# A nanobody against peptidyl-tRNA hydrolase

The target was a peptidyl-tRNA hydrolase from Rhabditina, an enzyme that frees tRNA from attached peptides. The site spanned helices, strands and loops, mixing charged side chains with hydrophobic patches.

Target sequence: MSTPSSSLVMYIILRRDLISALNWPVGAVATQAAHAATAALWTFREDAETIKYMEDMDNMHKVTLGVDSEAELDAAREKLEKKNLLHRVWVEDGMRVAIALKPYPKNTAKDATRQLKLF

Starting nanobody: QVQLVESGGGSVQAGGSLRLSCAASGKTYSLQTMGWFRQAPGKEREGVAALGTTSGRTYYADSVKGRFTVSLDNAKNTVYLQMNSLKPEDTALYYCAASGAVLPLESLKKYAEYWGQGTQVTVSA

In silico complex, binder last:
Amino acid sequence: MSTPSSSLVMYIILRRDLISALNWPVGAVATQAAHAATAALWTFREDAETIKYMEDMDNMHKVTLGVDSEAELDAAREKLEKKNLLHRVWVEDGMRVAIALKPYPKNTAKDATRQLKLF
Amino acid sequence: QVQLVESGGGSVQAGGSLRLSCAASGKTYSLQTMGWFRQAPGKEREGVAALGTTSGRTYYADSVKGRFTVSLDNAKNTVYLQMNSLKPEDTALYYCAASGAVLPLESLKKYAEYWGQGTQVTVSA
């Protein structure tokens, strides 16, 4: 069953407390999302959905969701793992700071991510 | 940037036990999955067991379930494979694998970023 590339989405989960508690500049925090997404695309580069997602670069849809601590990020990771959703964790300064899923059809990750709000 | 070094292989009679170790060094804080694979001569490398380094969730191949146990010593960045009730069919070169991605065993073969050199396990009848 083939999925159109325009319906593929990368979900990113990013810690808001990098700004609010650790006082990181906005640019440094934005870079963590970029690290996570780049690492996920490279790690899963042989996956058919990743290939299809990258073939249509003008429609590389991403959604960045927020959590408020490393503990909340870890809880999100555990939910993704239980649902067998492939993802990459980004570590910066010895902390887990971001997660990026491989590209999936929009609804595939819905149950694992629905409770989270936009960053 | 991560090195994996296996140890603990050797020869044992059928029914015996061995414990393999895989020590990780380097940027180990980035790892999320570690696991064990094995390859007998003339066969494809196959998954044996894997473990989520943060979650502690474990995965096993059907052929080893109930006989092998994977575990992690987080302080030493070392994953273990306890192999009990060994059979001649378990004879293989055993490899450690790791990834910064969170992966079940069947995905780890395809997406592992780091591999060890392997340690030989030989089980005689």
């Amino acid at each position: 069953m083939s999925t159109p590339s325009s319906s593929l989405v990368m979900y990113i989960i990013l810690r808001r407390d990098l700004i609010s508690a650790l006082n990181w500049p906005v640019g440094a925090v934005a870079t963590q999302a970029a690290h996570a997404a780049t690492a996920a695309l490279w790690t899963f580069r042989e996956d058919a959905e990743t290939i299809k997602y990258m073939e249509d670069m003008d429609n590389m849809h991403k959604v960045t969701l927020g959590v408020d601590s490393e503990a909340e990020l870890d809880a999100a990771r555990e939910k993704l793992e239980k649902k067998n959703l492939l993802h990459r964790v980004w570590v910066e300064d010895g902390m887990r700071v971001a997660i990026a899923l491989k590209p999936y059809p929009k609804n595939t990750a819905k149950d694992a991510t629905r409770q989270l709000k936009l960053f | 940037q991560v090195q994996l070094v296996e140890s603990g292989g050797g020869s044992v009679q059928a029914g015996g036990s061995l414990r393999l170790s895989c020590a990780a060094s380097g940027k180990t804080y980035s790892l999320q999955t570690m696991g064990w694979f094995r390859q007998a001569p003339g066969k494809e490398r196959e998954g044996v067991a894997a473990l989520g380094t943060t979650s502690g969730r474990t995965y096993y191949a059907d052929s080893v379930k109930g006989r092998f146990t994977v575990s992690l010593d987080n302080a030493k960045n070392t994953v273990y494979l306890q192999m009990n009730s060994l059979k001649p069919e378990d004879t293989a070169l055993y490899y450690c694998a790791a990834s910064g991605a969170v992966l079940p065993l069947e995905s780890l073969k395809k997406y592992a970023e780091y591999w060890g050199q392997g340690t030989q396990v030989t089980v005689s009848a």

Every structure and change in binding described here was computed, not measured. Residues are numbered sequentially along each chain, without an antibody scheme, and all mutations were in the binder.

At the start, Tyr29 and Gln32 of CDR1 lay against target Val91 and Val89. CDR2 faced target Arg77 and Glu81. CDR3 covered target Phe44, paired its backbone with target His87 and formed a salt bridge to target Arg88. This nanobody was the first working design.

## The three loops across the site

Ser55Gly, Arg57Ile and Leu103Phe together were predicted to bind far worse. Ser55 and Arg57 had hydrogen-bonded to target Glu81, and Leu103 had rested on target Phe44. The variant could not be placed reliably, but glycine and isoleucine cannot make side-chain hydrogen bonds, which may have loosened CDR2.

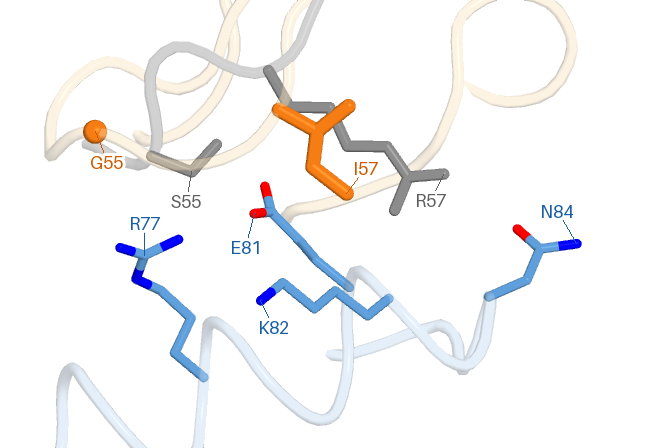
Arg57Ile and Ser55Gly, with old side chains in gray, new ones in orange, and target Arg77, Glu81, Lys82 and Asn84 in blue. Throughout, dashed lines are the polar contacts of just the one model drawn; the text goes by what most predictions agree on, which may be fewer bonds.

The variant with Tyr59His, Gly100Tyr and Leu103Asn ranked far lower, with no dependable structure. Tyr59 had grazed target Glu81, and Gly100 target Arg88 and Val89. A ring in place of glycine may have crowded that strand, while polar asparagine was probably a poor substitute for leucine against target Phe44.

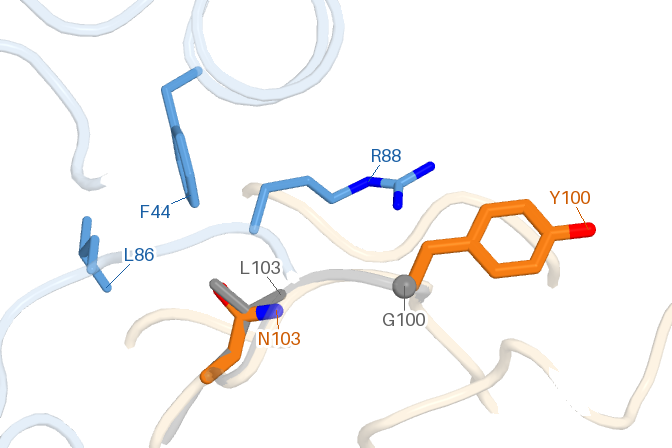
Gly100Tyr and Leu103Asn with target Phe44, Leu86 and Arg88.

Tyr29Phe with Gln32Ser came out about level in the prediction and was not kept. Phe29 lay on target Val91 as tyrosine had, suggesting that the hydroxyl mattered little. The shorter Ser32 hardly reached target Val89, at no evident net cost.

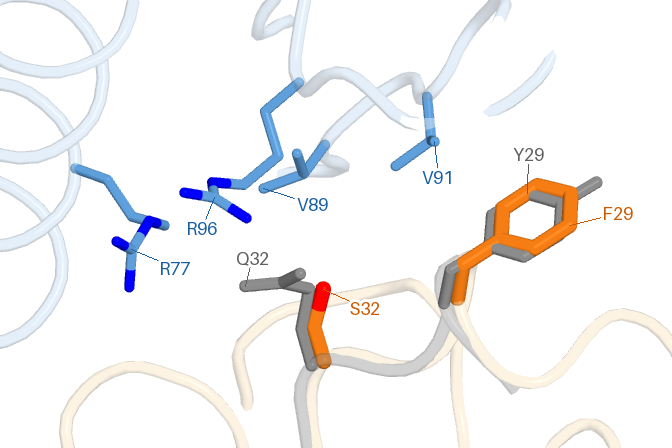
Gln32Ser and Tyr29Phe with target Arg77, Val89, Val91 and Arg96.

Gly100Trp with Ser107Tyr made binding far less likely, by the model, and left the binder's position uncertain. Gly100 had only brushed the target strand, and Ser107 target Leu86. Light contact need not mean spare room, and either ring may have been too large.

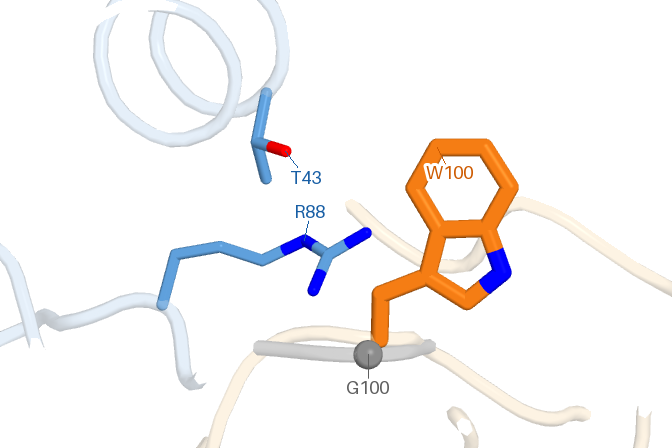
Gly100Trp with target Thr43 and Arg88.

Tyr59Arg, Gly100Asn and Lys110Tyr came out behind in the prediction. Arg59 hydrogen-bonded to target Asn84 and Asn100 leaned on target Arg88, but Tyr110 gave up lysine's contact with target Glu46. Binder Tyr111 also left target Thr43, and binder Arg57 sat near the like charge of target Lys82. These costs apparently outweighed the gains.

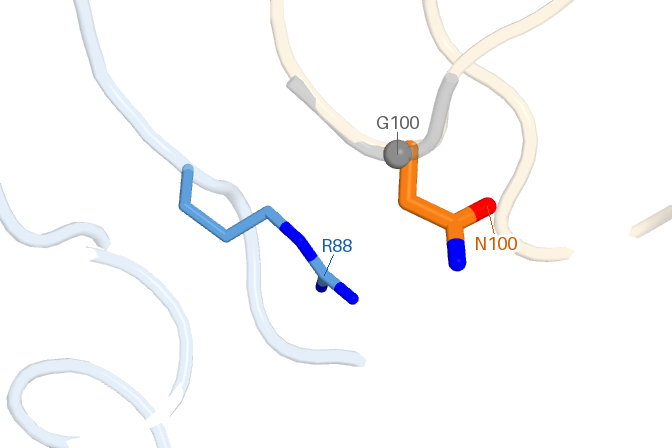
Gly100Asn with target Arg88.

## CDR2 and the helix carrying target Glu81

Gly52Leu with Thr54Leu was predicted to bind better and became the working design. Leu52 lay against target Glu81, which glycine had scarcely reached. Leu54 kept threonine's contact with target Arg77 and extended to target Asp74 and Arg96. Charged side chains have nonpolar stems, and the leucines probably helped by covering them.

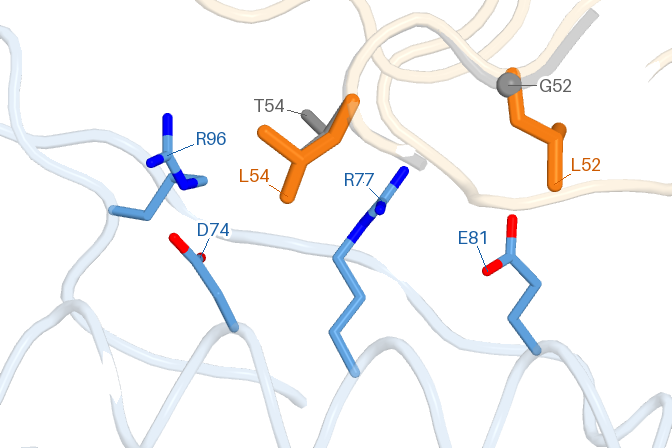
Thr54Leu and Gly52Leu with target Asp74, Arg77, Glu81 and Arg96.

Tyr29Phe, Ser30Ile and Leu54Thr ranked lower than this new working design. The restored Thr54 touched only target Arg77. Phe29 kept target Val91 but lost target Gly94, Ile30 lost serine's contact with target Val91, and binder Arg57 no longer rested on target Glu81. The result fitted a useful role for Leu54 without isolating it.

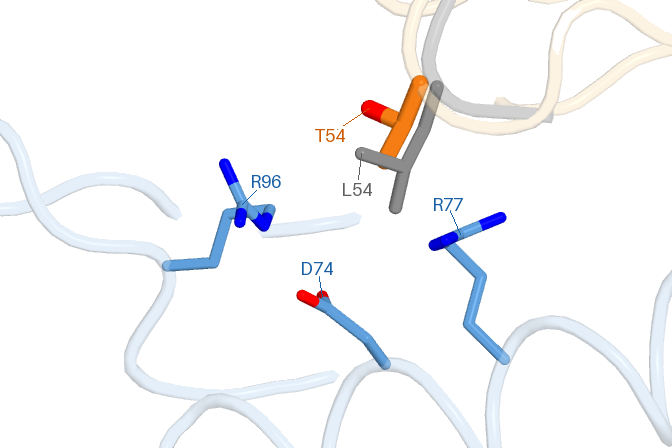
Leu54Thr with target Asp74, Arg77 and Arg96.

Leu52Lys, Arg57Tyr and Val102His were predicted to destabilize the complex greatly, and no trustworthy arrangement emerged. All the replaced residues had touched target Glu81, and Val102 had also met target Arg77 and shared a backbone hydrogen bond with target His87. Larger, more polar residues at 52 and 102 may have disrupted this cluster, despite lysine's opposite charge to the glutamate.

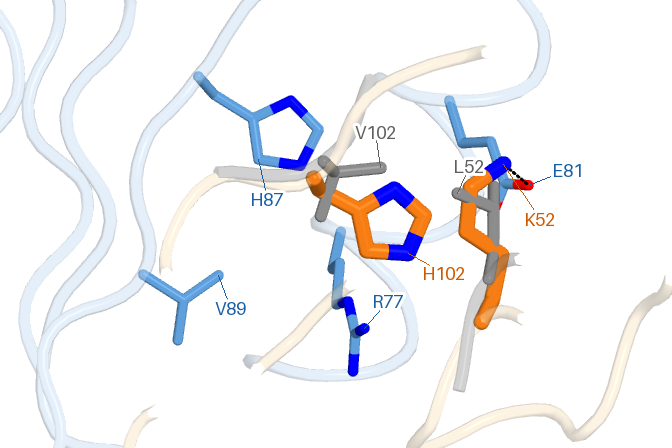
Val102His and Leu52Lys with target Arg77, Glu81, His87 and Val89.

The pair Leu52Phe and Arg57Tyr fell far behind in the prediction. Phe52 still lay against target Glu81, but Tyr57 found no lasting partner, and binder Ser30 slipped off target Val91. Removing arginine from beside the glutamate was a plausible cause, though the bulk of Phe52 could have contributed.

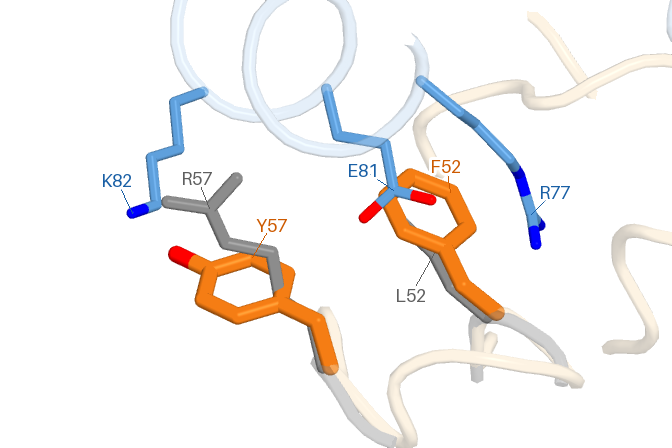
Leu52Phe and Arg57Tyr with target Arg77, Glu81 and Lys82.

## The strand from target Arg88 to Val91

Gly100Asp with Glu113Ala ranked higher and was carried forward. Ala113 gave up the salt bridge to target Arg88. Asp100 settled against that arginine with a backbone hydrogen bond, replacing glycine's backbone pairing with target Val89. The acid may simply have been better placed at 100, but other contacts shifted too. Binder Gln32 bonded to the backbone of target Val89, Leu54 reached the same valine, and Pro104 met target Leu86. Meanwhile, binder Tyr29, Ser30 and Leu54 lost target Gly94, Val91 and Asp74, respectively.

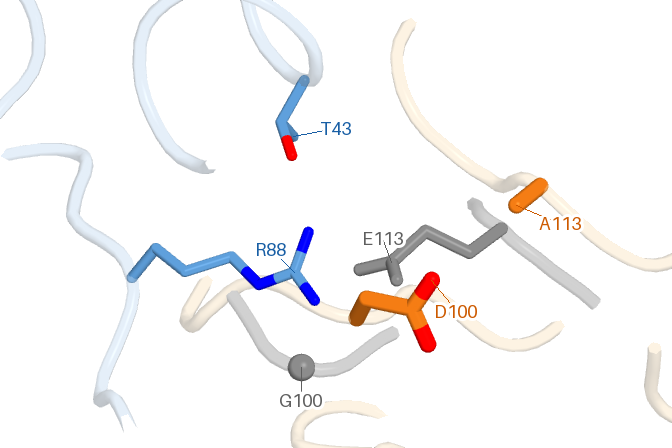
Gly100Asp and Glu113Ala with target Thr43 and Arg88.

Gln32Phe, Ser99Thr and Glu106Leu were predicted to stabilize the complex and joined the working design. Phe32 traded glutamine's hydrogen bond for a ring spanning target Val89 and Val91. Neither Thr99 nor Leu106 held a steady contact, so this hydrophobic cover was the likeliest explanation, although it was not tested alone. The gain came even as binder Leu54 left target Val89, Leu103 left target Phe44, and Asp100 lost its backbone bond to target Arg88.

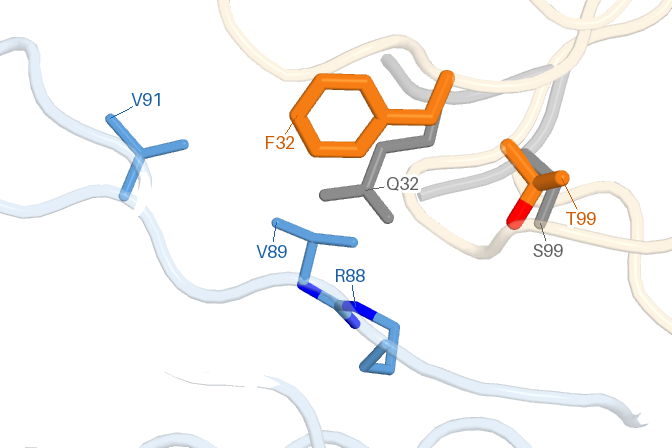
Gln32Phe and Ser99Thr with target Arg88, Val89 and Val91.

## Aromatic and charged contacts around the site

With Leu52Phe, Leu54Tyr and Tyr111Val, the nanobody was far less likely to bind, by the model, and had no reliable placement. The leucines had covered target Glu81, Arg77 and Arg96. Tyr111 had lain on target Phe44 and Leu86 while hydrogen-bonding to target Asp47. Valine lacks both that reach and the hydroxyl, though crowding by the new CDR2 rings was also possible.

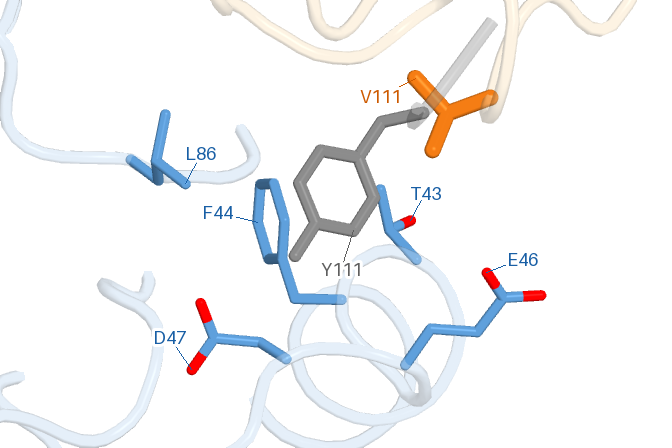
Tyr111Val with target Thr43, Phe44, Glu46, Asp47 and Leu86.

Tyr29Phe with Tyr111Met ranked far lower and gave no convincing complex. Tyr29Phe, facing target Val91, had earlier appeared in a neutral variant, so suspicion fell mainly on position 111. Methionine is hydrophobic, but offers neither a ring for target Phe44 nor a hydroxyl for target Asp47.

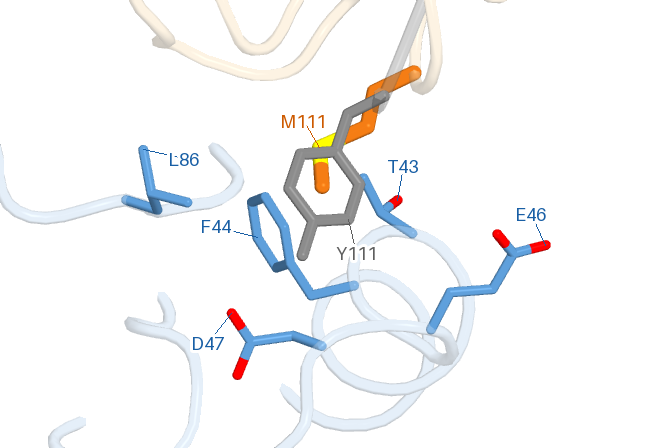
Tyr111Met with target Thr43, Phe44, Glu46, Asp47 and Leu86.

Phe32Ala with Arg57Glu was predicted to bind far worse, and its new contacts could not be assigned. In the working design, Arg57 formed a salt bridge to target Glu81 and lay against target Lys82. Glutamate would be expected to repel the former, while alanine would cover little of target Val89 and Val91.

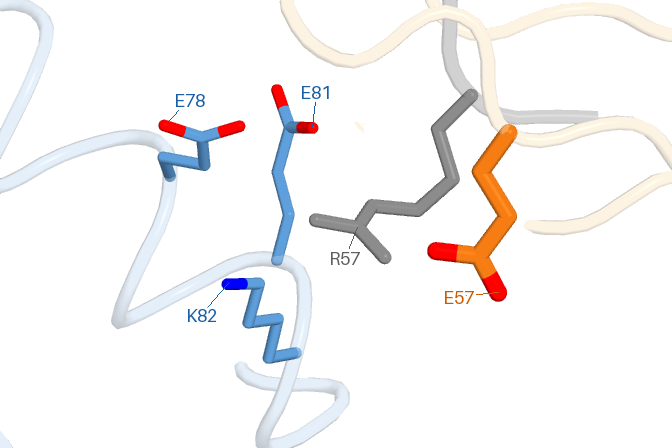
Arg57Glu with target Glu78, Glu81 and Lys82.

Tyr59His with Lys110Glu came out far behind in the prediction. Tyrosine's hydrogen bond to target Asn84 dwindled to a faint touch. Lys110 had lain along target Glu46 and bonded to its backbone, whereas Glu110 made no stable contact, perhaps repelled by target Glu46 and Asp47. Binder Tyr111 gained contact with target Thr43, which did not compensate.

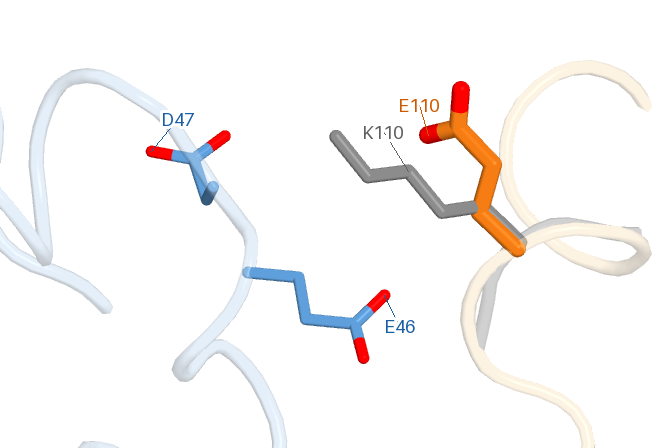
Lys110Glu with target Glu46 and Asp47.

## CDR3 beside target His87 and Arg88

Asp100Gly with Val102Ser was predicted to destabilize the complex severely. Asp100 had by now formed a salt bridge to target Arg88, for which glycine substituted only a backbone hydrogen bond. Ser102 hydrogen-bonded to target Glu81 but lost valine's packing and backbone pairing with target His87. Binder Arg57 lost its salt bridge, and Ala101 and Pro104 left target Phe44 and Asn84. Although binder Leu103 and Tyr111 gained target Phe44 and Thr43, the loop seemed less well seated.

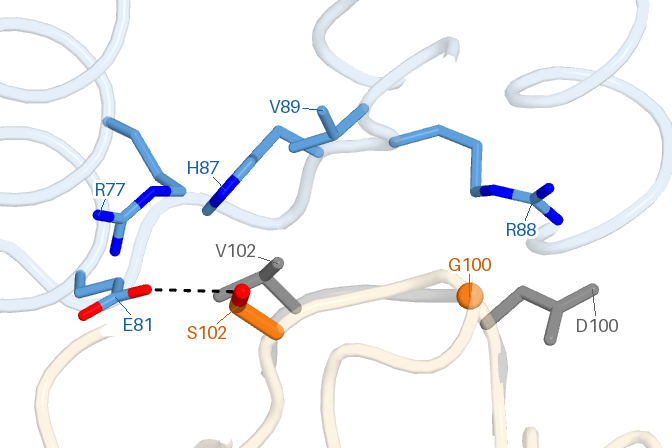
Val102Ser and Asp100Gly with target Arg77, Glu81, His87, Arg88 and Val89.

Asp100Gln with Ala101Asp ranked far lower. Gln100 hydrogen-bonded to target Arg88, and Asp101 took over the salt bridge while touching target Thr43 and Phe44. Binder Phe32, Leu103 and Tyr111 also gained contacts, so the contacts alone did not explain the drop. One possibility was the cost of burying a charge against target Phe44, where alanine had been.

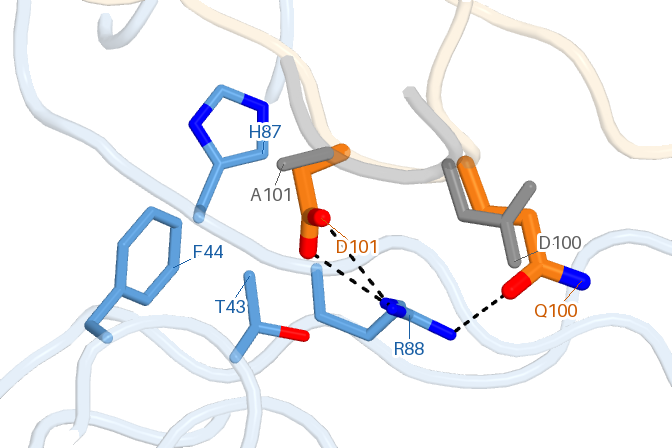
Ala101Asp and Asp100Gln with target Thr43, Phe44, His87 and Arg88.

## The whole interface

The best design carried Gln32Phe, Gly52Leu, Thr54Leu, Ser99Thr, Gly100Asp, Glu106Leu and Glu113Ala. It ranked far above the start, and its interface was predicted with confidence.

Final sequence: QVQLVESGGGSVQAGGSLRLSCAASGKTYSLFTMGWFRQAPGKEREGVAALLTLSGRTYYADSVKGRFTVSLDNAKNTVYLQMNSLKPEDTALYYCAATDAVLPLLSLKKYAAYWGQGTQVTVSA

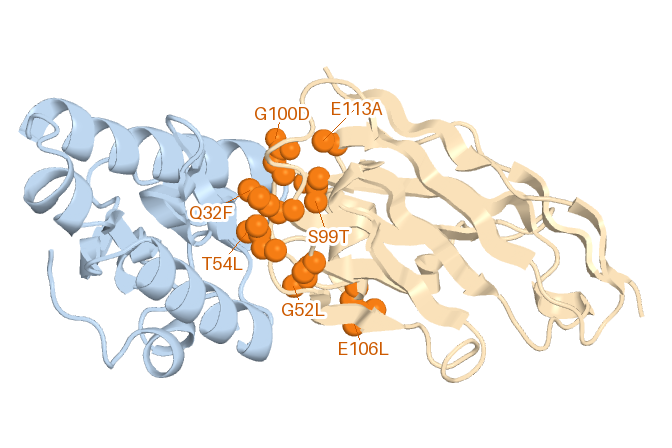
The final complex, with the target in pale blue, the binder in pale orange and side chains that differ from the start as orange spheres.

Because mutations always came in groups, the preferences of single positions remained inferences. Along the target strand, the predictions favored aromatic binder residues at 29 and 32 over target Val91 and Val89, and aspartate at 100 beside target Arg88. They also favored a small nonpolar residue at 101 against target Phe44, and valine at 102 with its backbone paired to target His87.

On the helix, they favored leucines at binder 52 and 54 against target Glu81 and Arg77, with Ser55 and Arg57 as polar partners for the glutamate and Tyr59 reaching nearby target Asn84. At the acidic loop, they favored binder Lys110 beside target Glu46, and Tyr111 joining ring contact on target Phe44 and Leu86 to a hydrogen bond with target Asp47.

The predictions disfavored variants with large rings at binder 52 or 100, polar replacements at 101 or 102, acids at 57 or 110, or the loss of Arg57 or Tyr111. Overall, they favored hydrophobic side chains sized to the surface and complementary charges placed beside their partners.